# An antibody Fv against a carrier domain-containing protein

The target is a carrier domain-containing protein from Eubacteriales, and the sequence used here may be just one of its domains.

Target: MNTFVLDFIEKNNLVKINSIDESLFLKGKIQQSFFMYLIIEIEDKYGISFEDEELVIENFDTIQLIESMVICKLEKS

Starting design: VH: EVQLEESGPELVRPGTSVKISCKASGYIFTNHKIGWVKQRPGHGFEWIGDIHPGDGDTTNNEKFRGKAILTADTSSSTAYMQLSSLTSEDSAVYFCARIGVRSSSFNYWGQGTSVTVSS VL: DIVLTQAAFSNPVTLGASASISCRSSKSLLNSKGLTLLYWYLQKPGQSPQLLIYQASYRASGAPDRFSGSGSGTDFTLRISRVEAEDVGVYYCAQSLESPTTFGGGTKLEIK

Here is the predicted structure of the unmutated complex.
Amino acid sequence: MNTFVLDFIEKNNLVKINSIDESLFLKGKIQQSFFMYLIIEIEDKYGISFEDEELVIENFDTIQLIESMVICKLEKS
Amino acid sequence: EVQLEESGPELVRPGTSVKISCKASGYIFTNHKIGWVKQRPGHGFEWIGDIHPGDGDTTNNEKFRGKAILTADTSSSTAYMQLSSLTSEDSAVYFCARIGVRSSSFNYWGQGTSVTVSS
Amino acid sequence: DIVLTQAAFSNPVTLGASASISCRSSKSLLNSKGLTLLYWYLQKPGQSPQLLIYQASYRASGAPDRFSGSGSGTDFTLRISRVEAEDVGVYYCAQSLESPTTFGGGTKLEIK
């Protein structure tokens, strides 16, 4: 599990995330307005860039999905 | 831990050139632009330009046309700025800074390189 | 070029009190995507600048949570709650809406 992403989400939303497959946005745990802030911080942290087509909340709705997206971009770069 | 390490201080004579290096580590060098900024004592900051190390593309402040040339060496993860035809107006601290991919912020800065032009 | 105007000094503050630093832009910094391209940096004595706030109101991950940014259009404010001794330095606003990128003249935070 990527501790940066987890810590960033928990601190800024004052929530506890209990598992890597817990829904973040689609079931309302975190406001969807936080999504782009999360994307920007991830891109700057890892030096990666997501394509506009990839920026769909469903692709980032769990810690596991976020980690998969980050790993994919790191491997392609 | 993103780090930008600049070359050491320079004491140079008018009319000469100097080349400042900025070695990057802790991230994929070709994925971020590197910007260069001038700070004179008691003054604010002036943006000189930036370079995308992946393709060498630069964006330059017209004020520094003919003064500053920006380059990058991907094999050493190092960006460079060459200042030419130095005058006392070029005496300053020069920073390199990484530019955020989407944020467009200067999110990590080098420690600064002091250049002193003295006759 | 877009001019960013800051007062050279803040009103002195006591430790633990709140401080505000203002920045005014010569034109709106709102882009076509609805983002406000205004940034805040702190340069502590003898140090490199550090990013505090990007795009007017987002706090950079390395910045303490007592820093916040607000404003839109042409008038912007950086607020510091519970000022600490380590907050001493010069605060610069910057814009990335148009080339050339420009910075404000800086505001020195003073503690009484």

The site is a helical stretch running from Y37 to D44, with the loop residues G47, S49 and F50 beyond it. It combines the greasy surfaces of Y37 and I40 with the acidic side chains of E41, E43 and D44.

Binder residues are always marked heavy or light, and unmarked residues belong to the target. Numbering runs sequentially along each chain and follows no antibody scheme. Every structure and outcome here is a computer prediction, with binding judged by how a model rates the interface, and nothing is measured. Each step modifies the reference, meaning the best design so far, and is compared with it.

## CDR-H3 and the light chain's contacts

Step 1. Heavy R102, in CDR-H3, lies against I40 and E43, forms a salt bridge with E43 and hydrogen-bonds to the backbone of F50. What does heavy R102->K do?

Prediction: The variant scores below the reference, and the model cannot place it with confidence. Lysine keeps the charge but has fewer hydrogen-bond donors, which may matter in the loop as it stands.

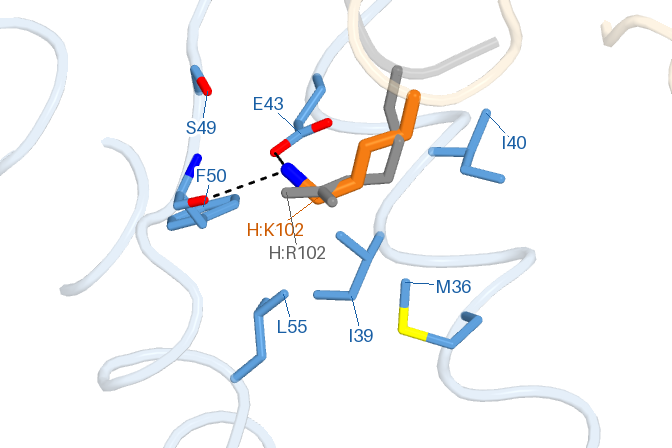
Heavy R102->K near I40, E43 and F50, with the old side chain gray, the new one orange and target residues blue. Throughout, dashed lines are the polar contacts of just the one model drawn; only those that persist from model to model count as bonds in the text.

Step 2. How does heavy R102->T fare, in place of the same arginine that reaches I40, E43 and F50?

Prediction: It brings a large predicted loss, with no dependable pose. Threonine is short and neutral, so it probably can neither span the distance nor pair with E43.

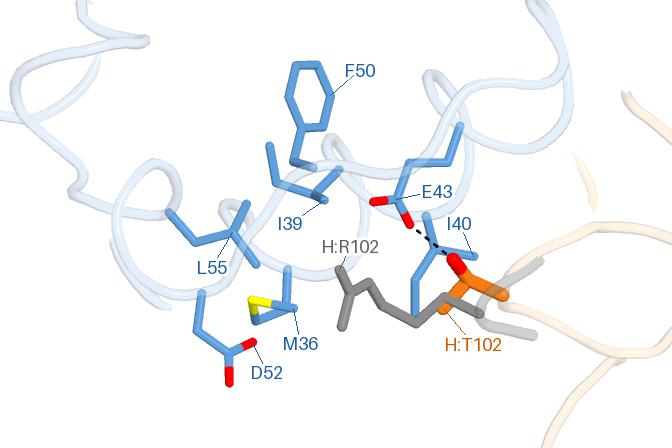
Heavy R102->T with target I40, E43, F50 and D52.

Step 3. Light Y54, a framework residue, rests on Y37, I40 and E41 and hydrogen-bonds to E41. What follows from light Y54->P?

Prediction: The design is predicted to bind worse. Proline only grazes E41. Light L35 and light Q55 now meet Y37, and heavy V101 shifts from S49 to E43, but the backbone bond from light R59 to Y37 disappears. These adjustments apparently cannot make up for the ring and its hydroxyl.

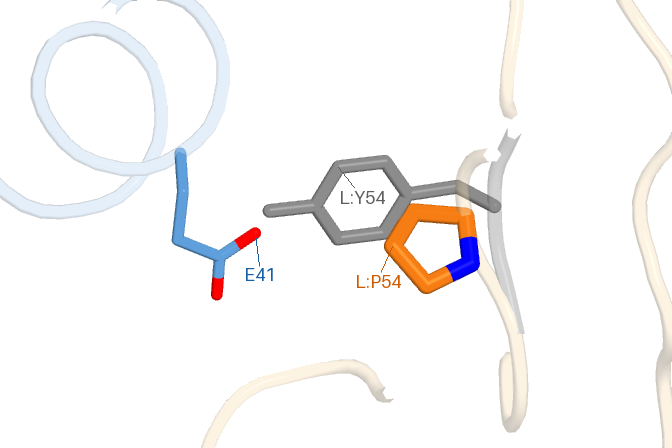
Light Y54->P near target E41, with the old binder laid onto the new pose.

Step 4. Heavy G100 and heavy N107 each brush D44, while light R59 makes a backbone hydrogen bond to Y37. What happens with heavy G100->S, heavy N107->Q and light R59->I together?

Prediction: The combination scores below the reference, and its placement is uncertain. The larger heavy-chain residues might crowd D44, or the light chain might miss its positive charge, but the effects cannot be separated.

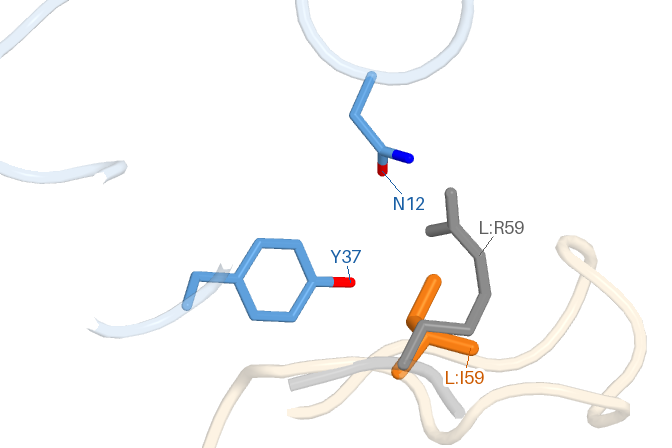
Light R59->I with target N12 and Y37.

Step 5. Light Y54 covers Y37, I40 and E41. What is the effect of light Y54->N?

Prediction: This variant is predicted to bind far worse, and no reliable pose emerges. Asparagine can form hydrogen bonds, but likely lacks the reach and flat surface that let tyrosine lie across the helix.

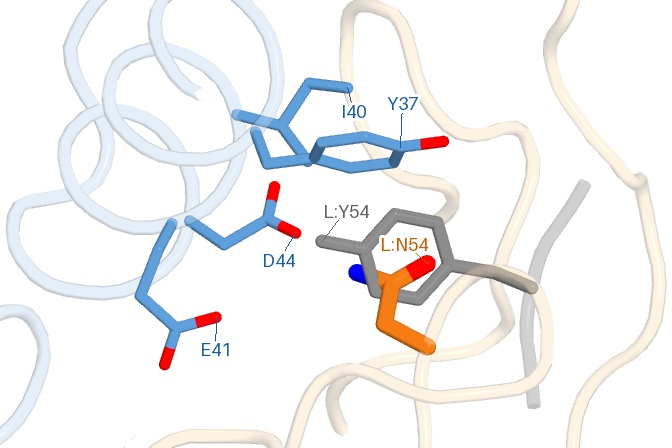
Light Y54->N with target Y37, I40, E41 and D44.

Step 6. Heavy S103 hydrogen-bonds to D44. What comes of heavy S103->R?

Prediction: It scores far below the reference, without a trustworthy pose. Although the charge complements D44, a side chain this large may not fit where serine sits. The starting design remains the reference.

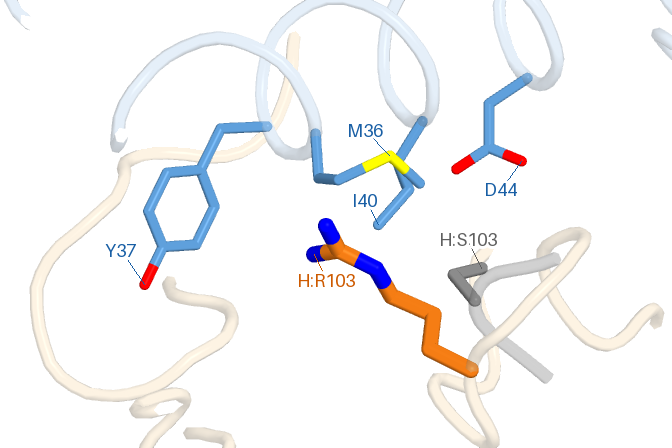
Heavy S103->R with target M36, Y37, I40 and D44.

## CDR-H1, CDR-L2 and their neighbours

Step 7. Heavy H32, in CDR-H1, sits against G47. What does heavy H32->L change?

Prediction: The replacement gives a predicted gain and enters the reference. Leucine still rests on G47, and elsewhere light S61 comes into contact with F4. Glycine leaves the target's backbone exposed, and a nonpolar side chain may settle on it more easily, though the contacts do not establish the cause.

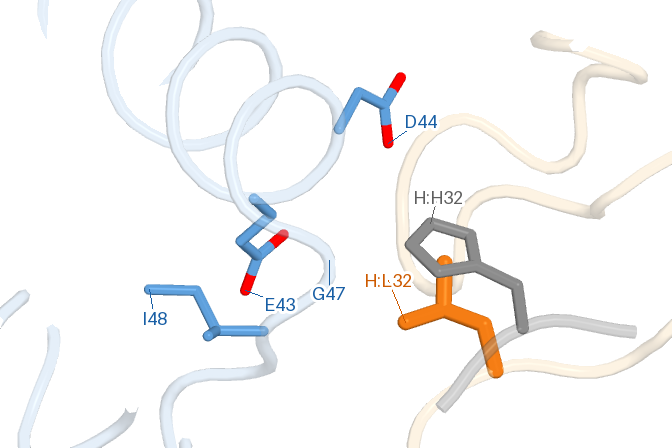
Heavy H32->L with target E43, D44, G47 and I48.

Step 8. Light A60, in CDR-L2, makes only glancing contact with E41. How does light A60->R compare?

Prediction: It scores above the reference and is carried forward. Arginine also just skims E41, so direct contacts do not explain the result. Attraction to the acidic face of the helix, which can act at a distance, is a plausible reason.

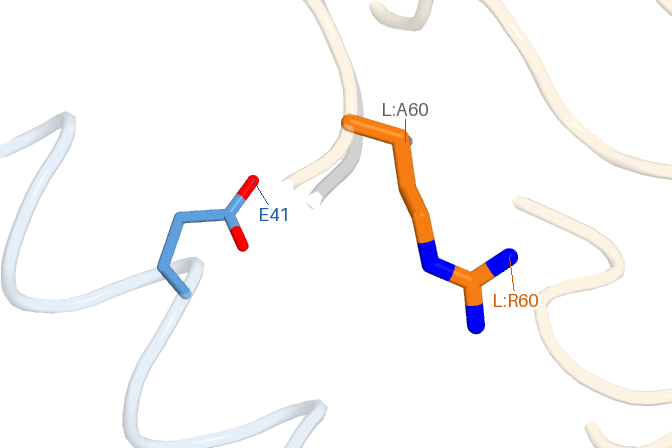
Light A60->R beside target E41.

Step 9. Light Y54 still lies on Y37, I40 and E41. What about light Y54->E?

Prediction: The predicted loss is large. Glutamate puts a negative charge close to D44. Heavy S103 loses its bond to D44, heavy R102 leaves I40, and light R59 loses its bond to Y37. Light R60 gains a salt bridge with E41 and heavy V101 meets E43, but repulsion and the missing ring probably outweigh these additions.

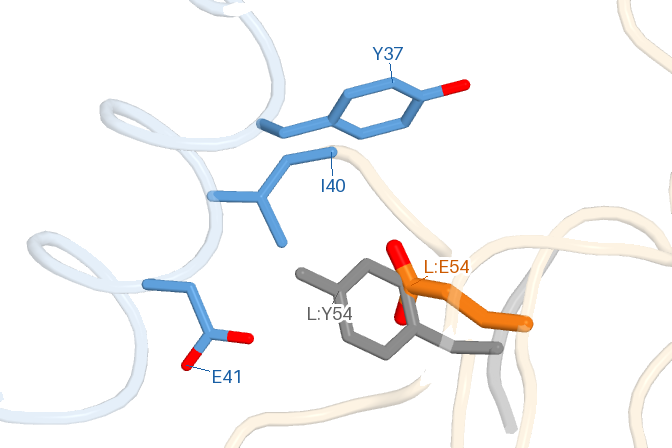
Light Y54->E with target Y37, I40 and E41.

Step 10. Heavy L32 touches G47 and heavy S103 bonds to D44. Heavy R102 holds I40, E43 and F50, and by now also pairs with D52. What results from heavy L32->D, heavy R102->K and heavy S103->N?

Prediction: The design is predicted to bind far worse, and the model finds no convincing placement. An aspartate facing an acidic target is one suspect. However, the lysine alone already gave a loss, and asparagine is bulkier than serine, so the blame cannot be assigned.

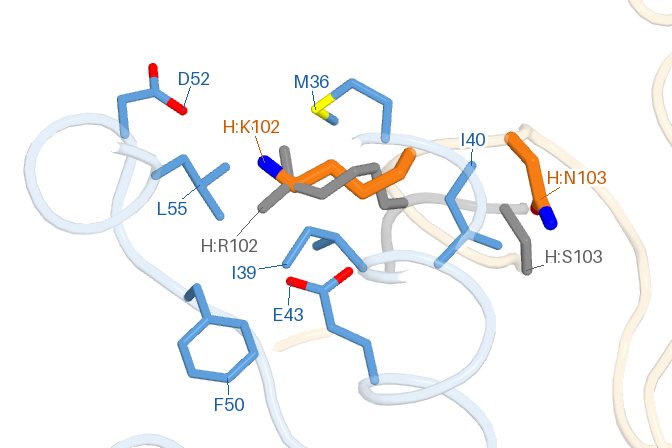
Heavy R102->K and heavy S103->N with target I40, E43, F50 and D52.

Step 11. Light R60 has only its faint contact with E41. What does light R60->M do?

Prediction: The variant falls far below the reference. Methionine makes no lasting contact with the target. Since it is also long and flexible, the comparison suggests that arginine's value here lies in its charge.

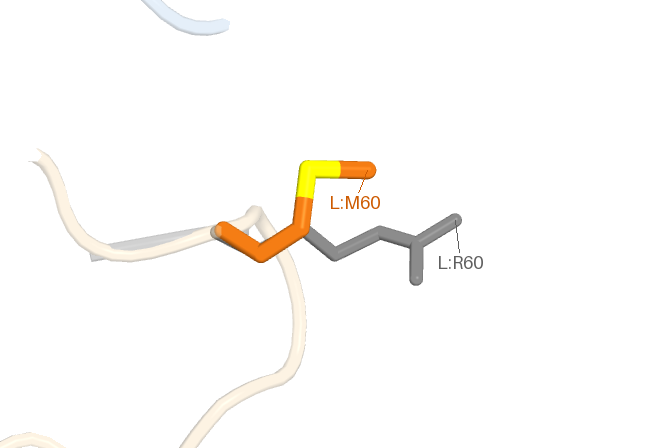
Light R60->M, with the old binder laid onto the new pose and no target residue near enough to draw.

## The surface around E43 and D44

Step 12. Heavy V101 leans on S49, and heavy N107 now hydrogen-bonds to D44. Heavy R102 contacts I40, E43, F50 and D52. How do heavy V101->S, heavy R102->K and heavy N107->S fare together?

Prediction: The design is predicted to bind better, and all three replacements join the reference. Heavy S101 hydrogen-bonds to E43 and S49. Heavy K102 keeps the contacts with I40, E43 and F50, gives up D52 and reaches L55. Heavy S107 preserves the bond to D44.

Elsewhere, heavy R98 and light R60 form salt bridges with D44, heavy Y27 meets G47, and heavy S103 lets go of D44. The serines may let the loop sit in a way that suits lysine, which scored below arginine in step 1. The rest of the design has also changed since then, and no single replacement can take the credit.

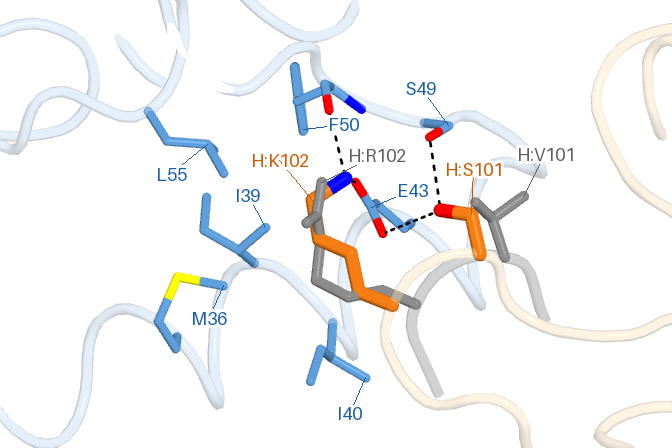
Heavy R102->K and heavy V101->S with target I40, E43, S49, F50 and L55.

Step 13. Heavy I28 touches S77, heavy K102 engages I40, E43, F50 and L55, and light R60 pairs with D44. What is the outcome of heavy I28->P, heavy K102->R and light R60->A?

Prediction: Together they produce a large predicted loss. Proline touches G47, L74 and S77, and the arginine regains D52 while leaving L55. Alanine merely brushes E41, with no bridge to D44, and heavy S101 loses its bond to E43. Removing the charge at light 60 is a likely contributor, given step 11, but it is not isolated here.

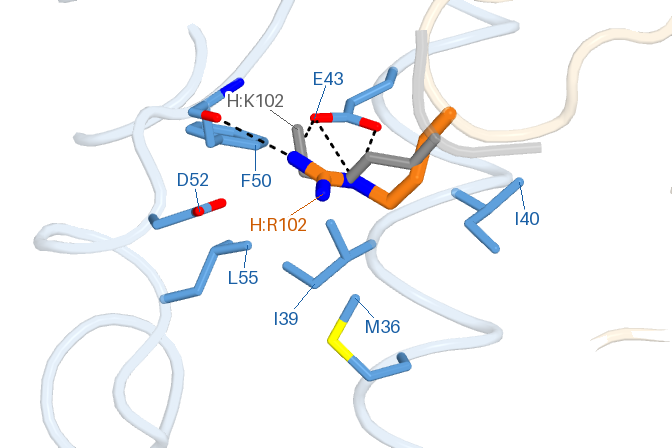
Heavy K102->R with target I40, E43, F50, D52 and L55.

## Heavy and light loops around the site

Step 14. Heavy I28 rests on S77, while heavy D57 in CDR-H2 and light K33 in CDR-L1 have no stable target contact. What do heavy I28->P, heavy D57->E and light K33->N do?

Prediction: The variant scores about level with the reference, which is retained. Proline touches L74 as well as S77, and the other new residues stay clear of the target. This suggests that the proline was not the main problem in step 13.

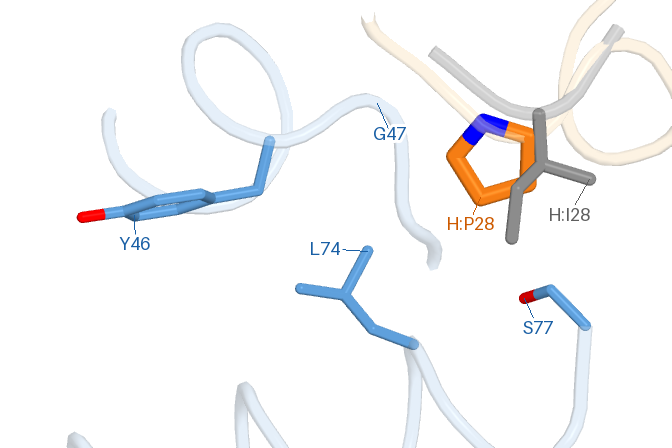
Heavy I28->P with target Y46, G47, L74 and S77.

Step 15. Heavy D57 has no regular partner on the target. What does heavy D57->E do alone?

Prediction: Predicted binding is essentially unchanged, and the replacement is not kept. Glutamate has the same charge, and its extra length finds nothing to hold.

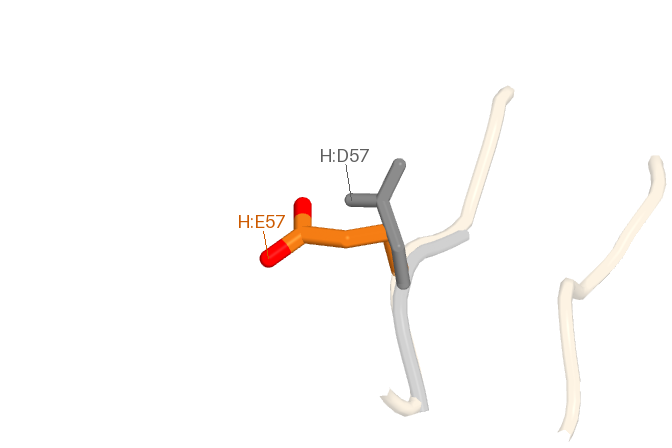
Heavy D57->E, with no target residue near enough to draw.

Step 16. Light R60 forms a salt bridge with D44. How does light R60->I fare?

Prediction: It scores far below the reference. Isoleucine only skims E41 and D44 and cannot pair with either. As with methionine, nonpolar bulk seems a poor substitute for positive charge.

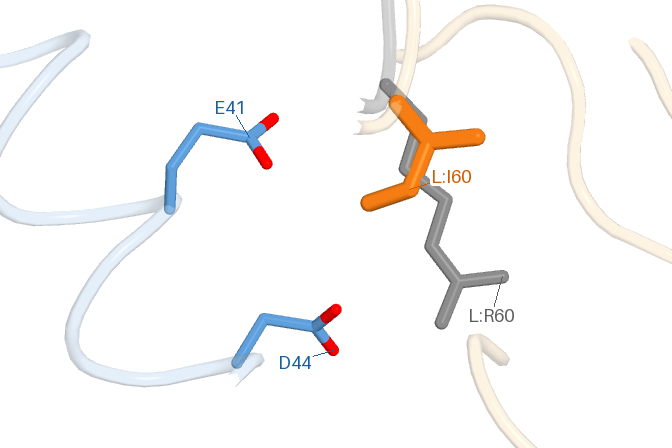
Light R60->I with target E41 and D44.

Step 17. Light K33 makes no persistent contact with the target. What happens with light K33->N alone?

Prediction: There is no clear gain or loss, so the reference stands. Asparagine makes no contact either. This positive charge is probably too far from the acidic patch to count.

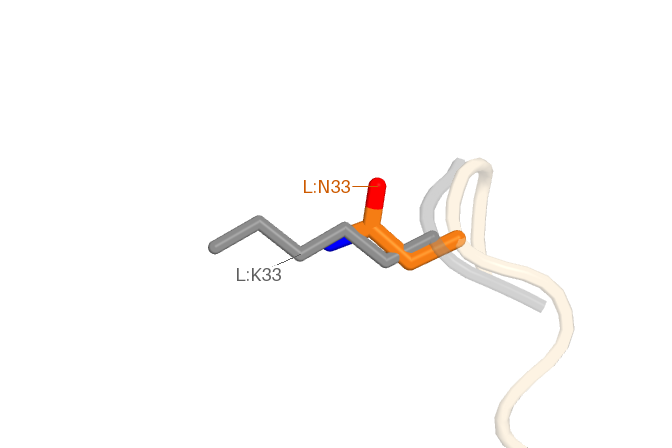
Light K33->N, with no target residue in drawing range.

Step 18. Heavy S104 lies in CDR-H3 without a steady hold on the target. What does heavy S104->H do?

Prediction: The two designs score about the same, and serine stays. Histidine also remains unengaged, which presumably explains why its added bulk is tolerated.

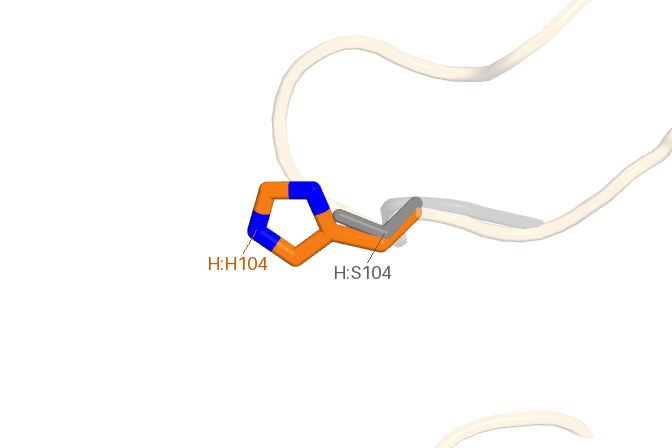
Heavy S104->H, with no target residue close enough to show.

## The complete interface

The best design is the one from step 12. It carries heavy H32->L, heavy V101->S, heavy R102->K, heavy N107->S and light A60->R. It is predicted to bind far better than the start, and its interface is modelled with confidence.

Final design: VH: EVQLEESGPELVRPGTSVKISCKASGYIFTNLKIGWVKQRPGHGFEWIGDIHPGDGDTTNNEKFRGKAILTADTSSSTAYMQLSSLTSEDSAVYFCARIGSKSSSFSYWGQGTSVTVSS VL: DIVLTQAAFSNPVTLGASASISCRSSKSLLNSKGLTLLYWYLQKPGQSPQLLIYQASYRRSGAPDRFSGSGSGTDFTLRISRVEAEDVGVYYCAQSLESPTTFGGGTKLEIK

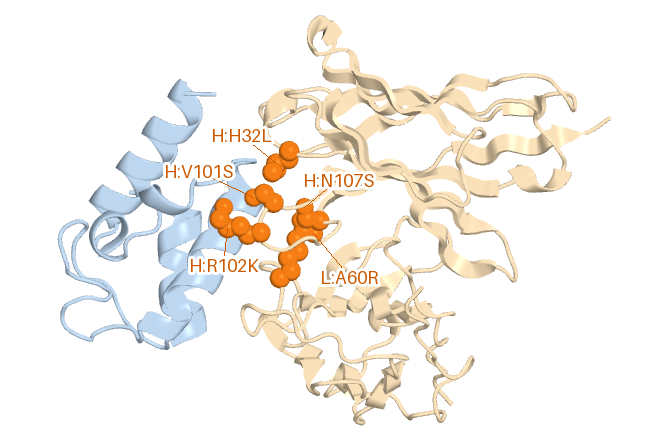
The final complex, with the target pale blue, the binder pale orange and the side chains that differ from the start as orange spheres.

The predictions favor well-placed positive charges against the target's acidic helix. Light R60 and heavy R98 pair with D44, and neutral replacements at light 60 score far lower. Heavy 102 calls for a long, basic side chain that can lie along I40 and reach E43 and the F50 backbone. Whether lysine or arginine suits it better appears to depend on its surroundings.

Small hydrogen-bonding residues fit around these charges, with heavy S101 at E43 and S49 and heavy S107 at D44, although they were only tested as part of a group. Tyrosine is preferred at light 54, where it covers Y37, I40 and E41, supported by light Y58 and light R59 at Y37. Leucine is favored over histidine at heavy 32, against G47.

The models argue against giving up the ring at light 54, placing an acid there near D44, shortening heavy 102 to threonine or putting a bulky arginine at heavy 103. The replacements tried at heavy 57, heavy 104 and light 33, all out of contact with the target, make little predicted difference.